The target was an archaeal pilus assembly protein, or possibly one domain of it.

Target sequence: MYADTDFFLALLKKNDWLKRNAERIYKNYKNEMWTSGLTLNELILISYREGNDPIEIVEKASRLIEIREPIIGTEGYLSACYLMKKYDMTPFDALHAVYCGKDAIISSDKKYDEIGLKRIKLEEK

The starting binder was a minibinder of 65 residues: MTLEEKIEKFIARLERELAEVREALARSSGKAAKYNRGRVRMLEGRLAIDRDFLEDLRKERAEQQ

Predicted complex (target, then binder):
Amino acid sequence: MYADTDFFLALLKKNDWLKRNAERIYKNYKNEMWTSGLTLNELILISYREGNDPIEIVEKASRLIEIREPIIGTEGYLSACYLMKKYDMTPFDALHAVYCGKDAIISSDKKYDEIGLKRIKLEEK
Amino acid sequence: MTLEEKIEKFIARLERELAEVREALARSSGKAAKYNRGRVRMLEGRLAIDRDFLEDLRKERAEQQ
Repeated sequence: MYADTDFFLALLKKNDWLKRNAERIYKNYKNEMWTSGLTLNELILISYREGNDPIEIVEKASRLIEIREPIIGTEGYLSACYLMKKYDMTPFDALHAVYCGKDAIISSDKKYDEIGLKRIKLEEK
Repeated sequence: MTLEEKIEKFIARLERELAEVREALARSSGKAAKYNRGRVRMLEGRLAIDRDFLEDLRKERAEQQ
């Protein structure tokens, strides 16, 4: 199952309510989880904006969940652009969807339900 | 090449790759099977997106006629 940046933030930096849910999901599924380098890019951007240490955050994230770096090519970026236009998705959300494919996605973002992805709901107990 | 023709070409390439990965998955076990299942899921998702994309492009062209 694919974990988006939401999941990492809930584990590392978010409030206790989402953090508890994220820890439960992690405990149950950590050996079946993966994410892409896109999540690392997003964490770097967030750390830059918030004045946090990006080396610490990326190193921590890389120990938690398997990082896969599939090459999606120009075609994958065009597919993400299509999702952005059709569903009013942000760039990172659309790219996560392309990397996720037909896998389940761990996220609190209901937008993934609208595009037909199977979602492990981070916001639910 | 038009965008429509480009997406048609991408779909054809993705279909061929998916067939190859499904054959590889059928021969796989353990860690290799895990990776090949992931590849199948990604390719299936991309095909679904690109087929919808192509349909919308064709609809737009028809509406201009």

The site on the target took in a helical face running from Glu75 to Lys86, a loop carrying Arg68, Pro70 and Ile72, and the helical residues Val98 to Cys100, which led into a loop at Gly101, Lys102 and Asp103. The binder met it mostly with its second helix, its first helix reaching Glu75 and Leu78. All structures and binding effects here were computed, and none was measured. Each mutant was compared with its parent, the best design up to that point, and every change was made in the binder.

The Phe10→Leu, Phe53→Ile mutant showed greatly reduced predicted binding. In the parent, Phe10 of the first helix lay against the target's Glu75 and Leu78, and Phe53 of the second against its Tyr82. With both rings replaced by smaller aliphatic groups, the binder could not be placed reliably, so neither change could be singled out.

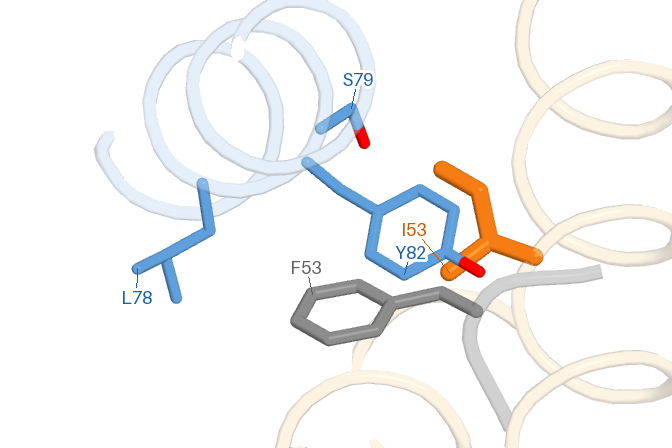
Phe53→Ile beside the target's Leu78, Ser79 and Tyr82, with the old side chain in gray, the new one in orange and target residues in blue. Each close-up shows one of several predicted models, with close polar atoms joined by dashes; the text follows the consensus of the predictions, so the two can differ.

Tyr35→Leu with Gly45→Ala, both in the second helix, sharply weakened predicted affinity. Tyr35 had made no consistent contact, while Gly45 just grazed the target's Gly101 and Lys102. No dependable complex emerged. Even a methyl group may have crowded that loop, although the loss of the tyrosine could also have mattered.

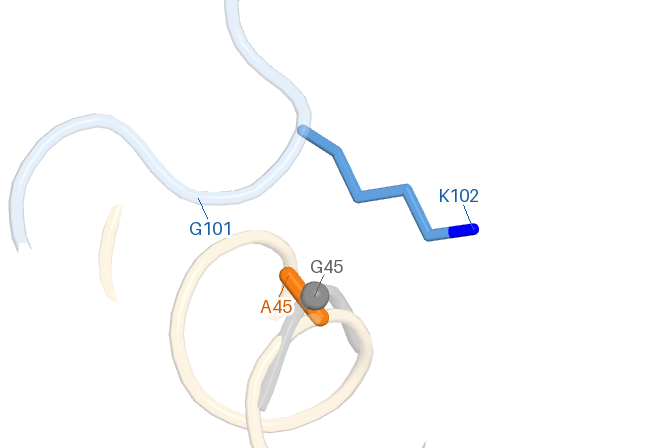
Gly45→Ala next to the target's Gly101 and Lys102.

Swapping in Ile49→Trp and Asp50→Gln left a much weaker predicted binder, with no trustworthy placement. Ile49 had nestled among the target's Ser79, Tyr82 and Leu83, and Asp50 had hydrogen-bonded to Ser79. An indole may have been too bulky for that space, and glutamine too long to keep the bond.

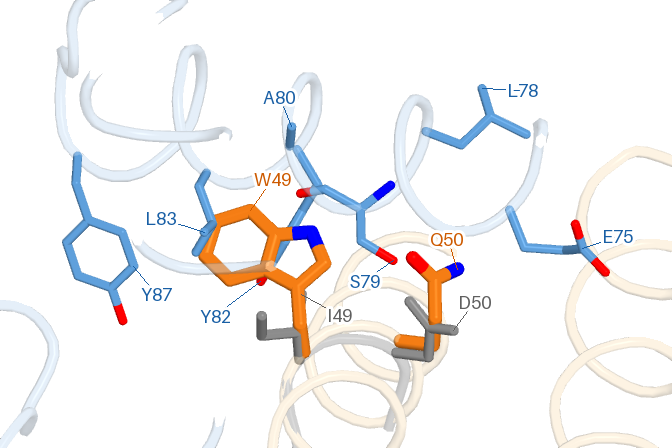
Ile49→Trp and Asp50→Gln laid onto the parent's pose, near the target's Glu75, Ser79, Tyr82 and Leu83.

Gly45→Arg with Phe53→Met was predicted to leave the binder holding far less tightly, and its position on the target was again uncertain. Methionine removed the ring that had rested on the target's Tyr82, while arginine put a long, positive side chain beside its Lys102. This fitted the idea of little room at binder position 45, without isolating it.

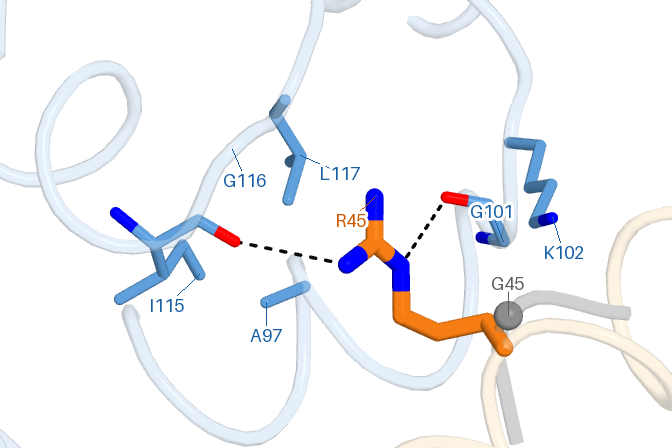
Gly45→Arg with the target's Ala97, Gly101, Lys102 and Leu117.

The Arg41→Asn, Asp50→Asn mutant showed improved predicted binding and became the parent. Asn41 kept the main-chain hydrogen bond and packing with the target's Lys102, but gave up arginine's salt bridge to Asp103. Asn50 hydrogen-bonded to the target's Glu75 as well as Ser79, plausibly because an amide can donate to a carboxylate that aspartate would repel. The binder's Leu14 also settled against Glu75, while its Arg13 lost a salt bridge there.

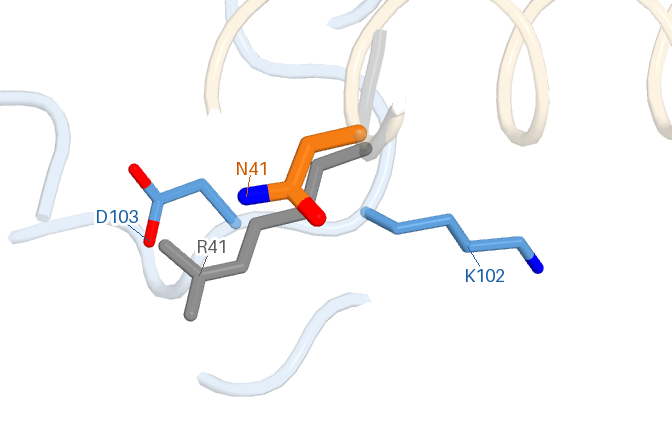
Arg41→Asn beside the target's Lys102 and Asp103.

Phe10→Lys with Gly38→Glu greatly weakened predicted affinity and yielded no reliable complex. Lysine replaced the ring covering the target's Glu75 and Leu78, and glutamate replaced a glycine that only brushed its Arg68. Each new charge had an opposite charge nearby, so simple charge matching would have suggested a gain. The contacts did not explain the loss.

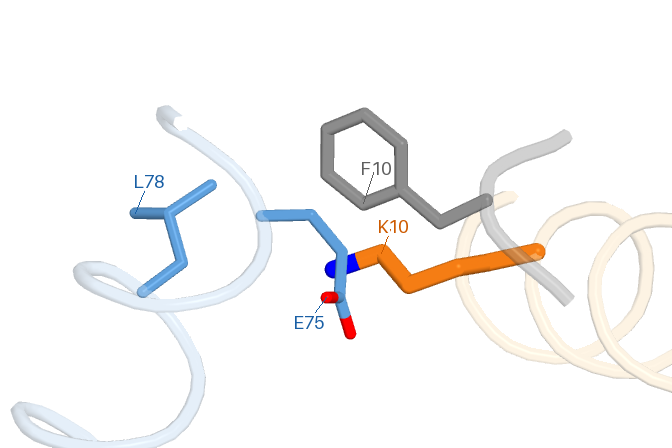
Phe10→Lys near the target's Glu75 and Leu78.

Introducing Ile49→Leu and Asn50→Ser gave a far weaker predicted binder. Leu49 still touched the target's Ser79 and Leu83 but no longer Tyr82, and the shorter Ser50 bonded to Glu75 but not Ser79. The binder's Arg46 also slipped off the target's Val98. New contacts at the target's Leu78, Lys102 and Asp103 apparently could not make up for a poorer fit at the center.

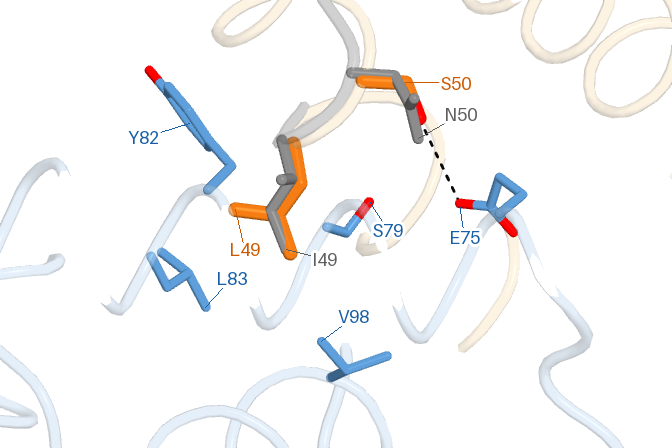
Ile49→Leu and Asn50→Ser among the target's Glu75, Ser79, Tyr82, Leu83 and Val98.

Phe10→Val with Phe53→Arg was predicted to make the binder hold more tightly, and both changes joined the two asparagines in the new parent. Val10 kept contact with the target's Glu75 but not Leu78, and Arg53 lay against Tyr82, as a flat, positive guanidinium group often does with an aromatic ring. Elsewhere, the binder's Tyr35, Asn41 and Met42 gained packing on the target's Arg68, Asp103 and Ile72, respectively. Its Lys34 lost a salt bridge to the target's Glu66 but escaped the like charge of Arg68. Neither phenylalanine was essential, then, and the gain may have come from a reseating of the whole binder.

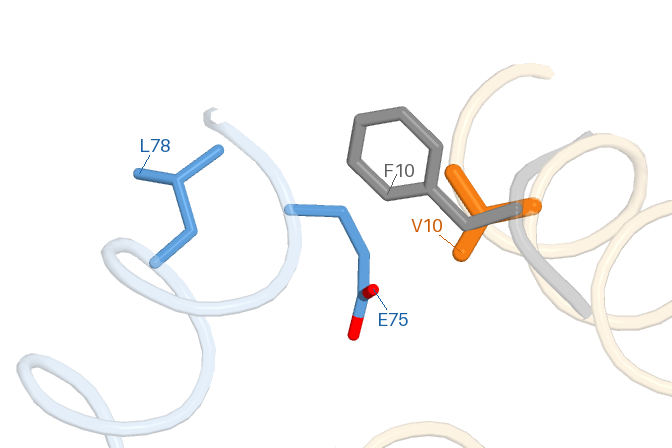
Phe10→Val beside the target's Glu75 and Leu78.

The Asn41→Leu, Asp56→Asn mutant showed severely reduced predicted binding and could not be positioned with confidence. Leucine brought a greasy side chain to the target's polar Lys102 and Asp103. Asn56 removed the charge from a residue that had formed a salt bridge with the target's Lys86 and a hydrogen bond with Tyr82. Either could have been costly.

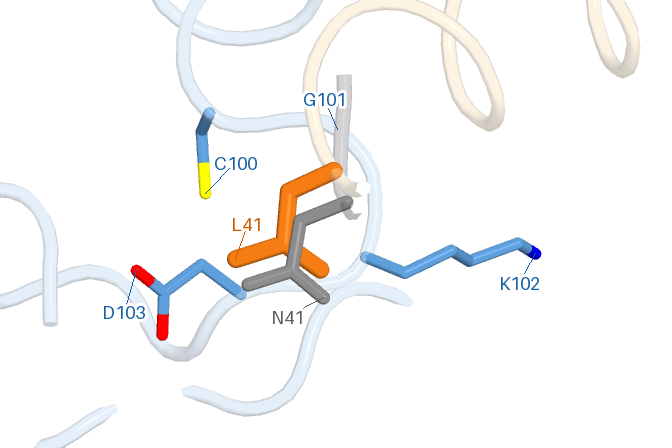
Asn41→Leu laid onto the parent's pose, by the target's Gly101, Lys102 and Asp103.

Asn41→Ser with Arg46→Met weakened predicted affinity by a wide margin. Ser41 actually added hydrogen bonds to the target's Lys102 and Asp103. Met46 packed against the target's Ile72, Glu75, Gly76 and Val98, but could not reproduce arginine's hydrogen bond to the Ile72 backbone or its salt bridge to Glu75. Those polar losses seemed the likelier cause, though the binder's Tyr35 and Met42 also lost some packing.

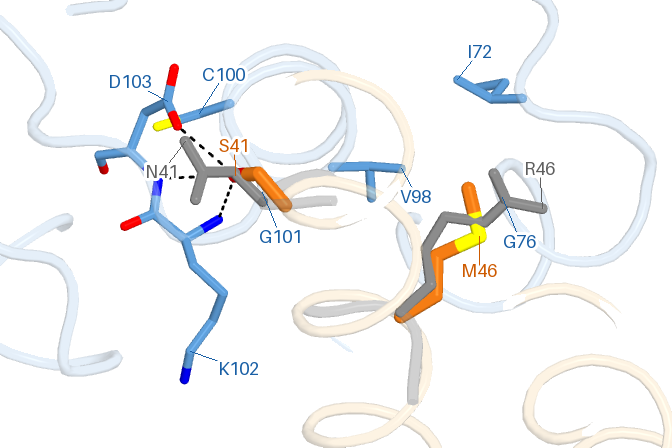
Arg46→Met and Asn41→Ser with the target's Ile72, Gly76, Val98, Lys102 and Asp103.

Putting in Tyr35→Lys and Asn50→Tyr produced a much weaker predicted binder. Lys35 abandoned the tyrosine's contact with the target's Arg68, which shared its charge. Tyr50 lay on the target's Glu75 and bonded to its backbone but lost Ser79. The large ring may have wedged the helices apart, since the binder's Leu14 also left Glu75.

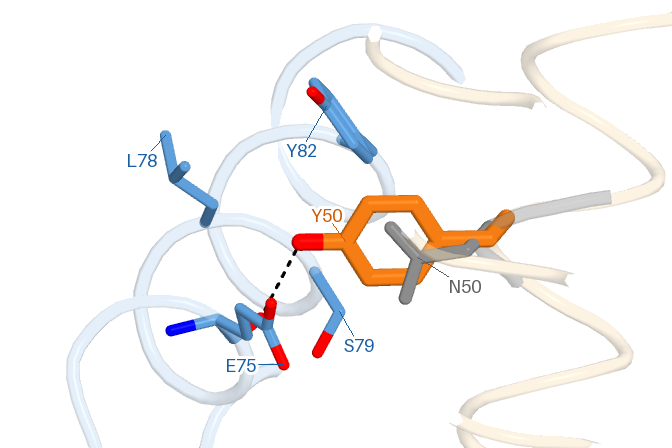
Asn50→Tyr near the target's Glu75, Leu78, Ser79 and Tyr82.

Arg13→Met with Asn50→Asp was predicted to leave the binder holding less tightly. Arg13 had only skimmed the target's Glu75, and Met13 made no lasting contact. The restored Asp50 kept the bond to the target's Ser79 but not to Glu75, which also lost the binder's Leu14 and its salt bridge with Arg46. Adding a negative charge and removing a positive one near that glutamate probably both counted.

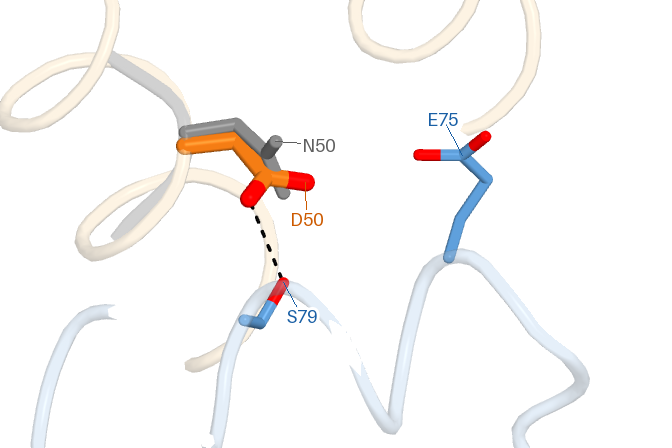
Asn50→Asp beside the target's Glu75 and Ser79.

The Tyr35→Phe, Asn41→Arg mutant showed reduced predicted binding. Arg41 regained its salt bridge to the target's Asp103, but Phe35, lacking the hydroxyl, no longer stayed on Arg68. The binder's Leu14 and Met42 also came away from the target's Glu75 and Ile72, respectively. The recovered salt bridge evidently did not offset these losses.

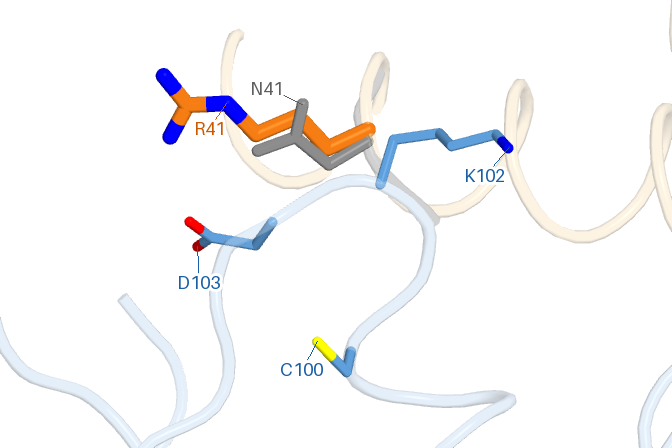
Asn41→Arg with the target's Cys100, Lys102 and Asp103.

Val10→Thr with Gly38→Arg left predicted affinity about as it was, and the parent was kept. Threonine, similar to valine in shape, preserved the contact with the target's Glu75. Arg38 reached the target's Trp34 and formed a salt bridge with Glu66, but sat near the like charge of Arg68, and the binder's Met42 lost Ile72. Gains and losses may have canceled.

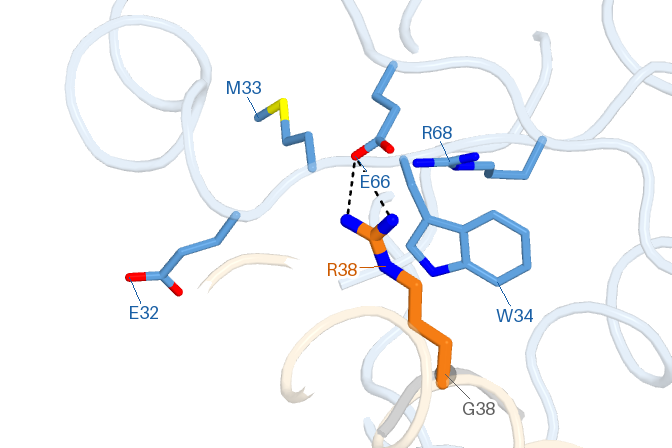
Gly38→Arg among the target's Trp34, Glu66 and Arg68.

Bringing in Asn50→Arg and Asp52→Ser made a far weaker predicted binder, without a credible placement. Asn50 had linked the target's Glu75 and Ser79, and Asp52 had rested against its Tyr82. Arginine suited Glu75 in charge but was probably too long for this spot, and serine may have been too small to cover the ring.

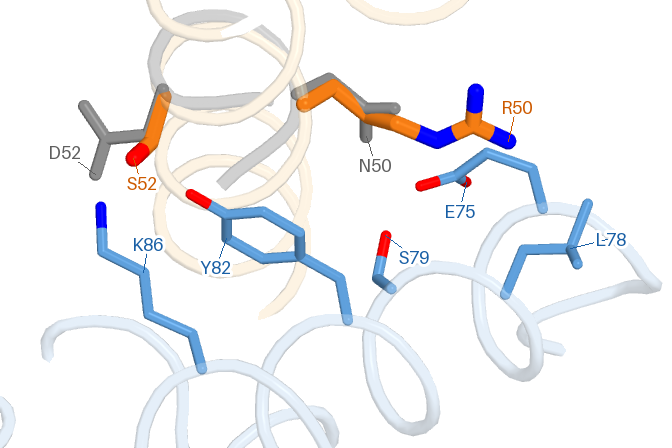
Asn50→Arg and Asp52→Ser laid onto the parent's pose, near the target's Glu75, Ser79, Tyr82 and Lys86.

Met42→Gly with Glu44→Gln was predicted to loosen the binder's hold. Met42 had covered the target's Pro70, Ile72 and Tyr99, whereas glycine merely grazed Gly101, and the binder's Arg46 lost its bond to the Ile72 backbone. Gln44 stayed on the target's Lys102, though without glutamate's complementary charge. The emptied hydrophobic patch was the likelier cause, and glycine may also have softened the helix.

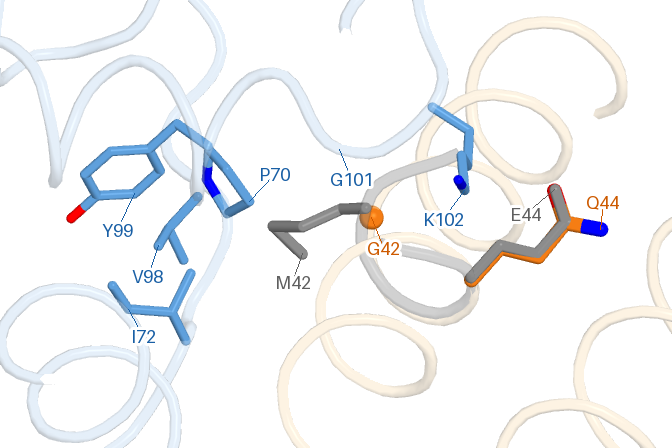
Met42→Gly and Glu44→Gln with the target's Pro70, Ile72, Tyr99 and Lys102.

The best design carried Phe10→Val, Arg41→Asn, Asp50→Asn and Phe53→Arg. It was predicted to bind far better than the starting binder, with a confidently modelled interface.

Final sequence: MTLEEKIEKVIARLERELAEVREALARSSGKAAKYNRGRVNMLEGRLAINRDRLEDLRKERAEQQ

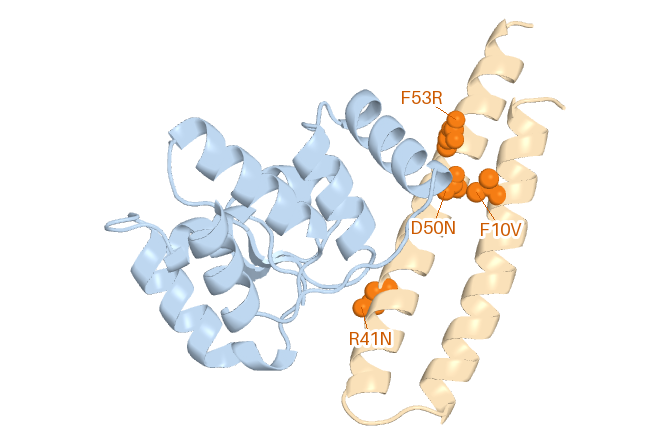
The final complex, with the target in pale blue, the binder in pale orange and the side chains that differ from the start as orange spheres.

Because changes always came in pairs, preferences at single positions remained inferences. At the center, the predictions favored a compact amide at binder position 50, bonding to the target's Glu75 and Ser79, with isoleucine at 49 fitting among Ser79, Tyr82 and Leu83. They also favored Arg46, linking the target's Ile72 backbone to Glu75, and the hydrophobic Met42 over its Pro70, Ile72 and Tyr99. Around the target's Tyr82, the preferred binder residues were Asp52, Arg53 and Asp56, the last also pairing with the target's Lys86.

Toward the edges, the predictions favored Asn41 along the target's Lys102 and Asp103, Tyr35 against its Arg68, and a small branched residue, valine or threonine, at binder position 10. They argued against any side chain at binder position 45, against bulk at 49, against longer, shorter or acidic residues at 50, and against removing the charge from Arg46 or Asp56. Extra peripheral salt bridges and hydrogen bonds did not by themselves signal better predicted binding, which seemed to depend more on a close fit along the target's helix from Glu75 to Lys86 and the neighboring patch around its Ile72.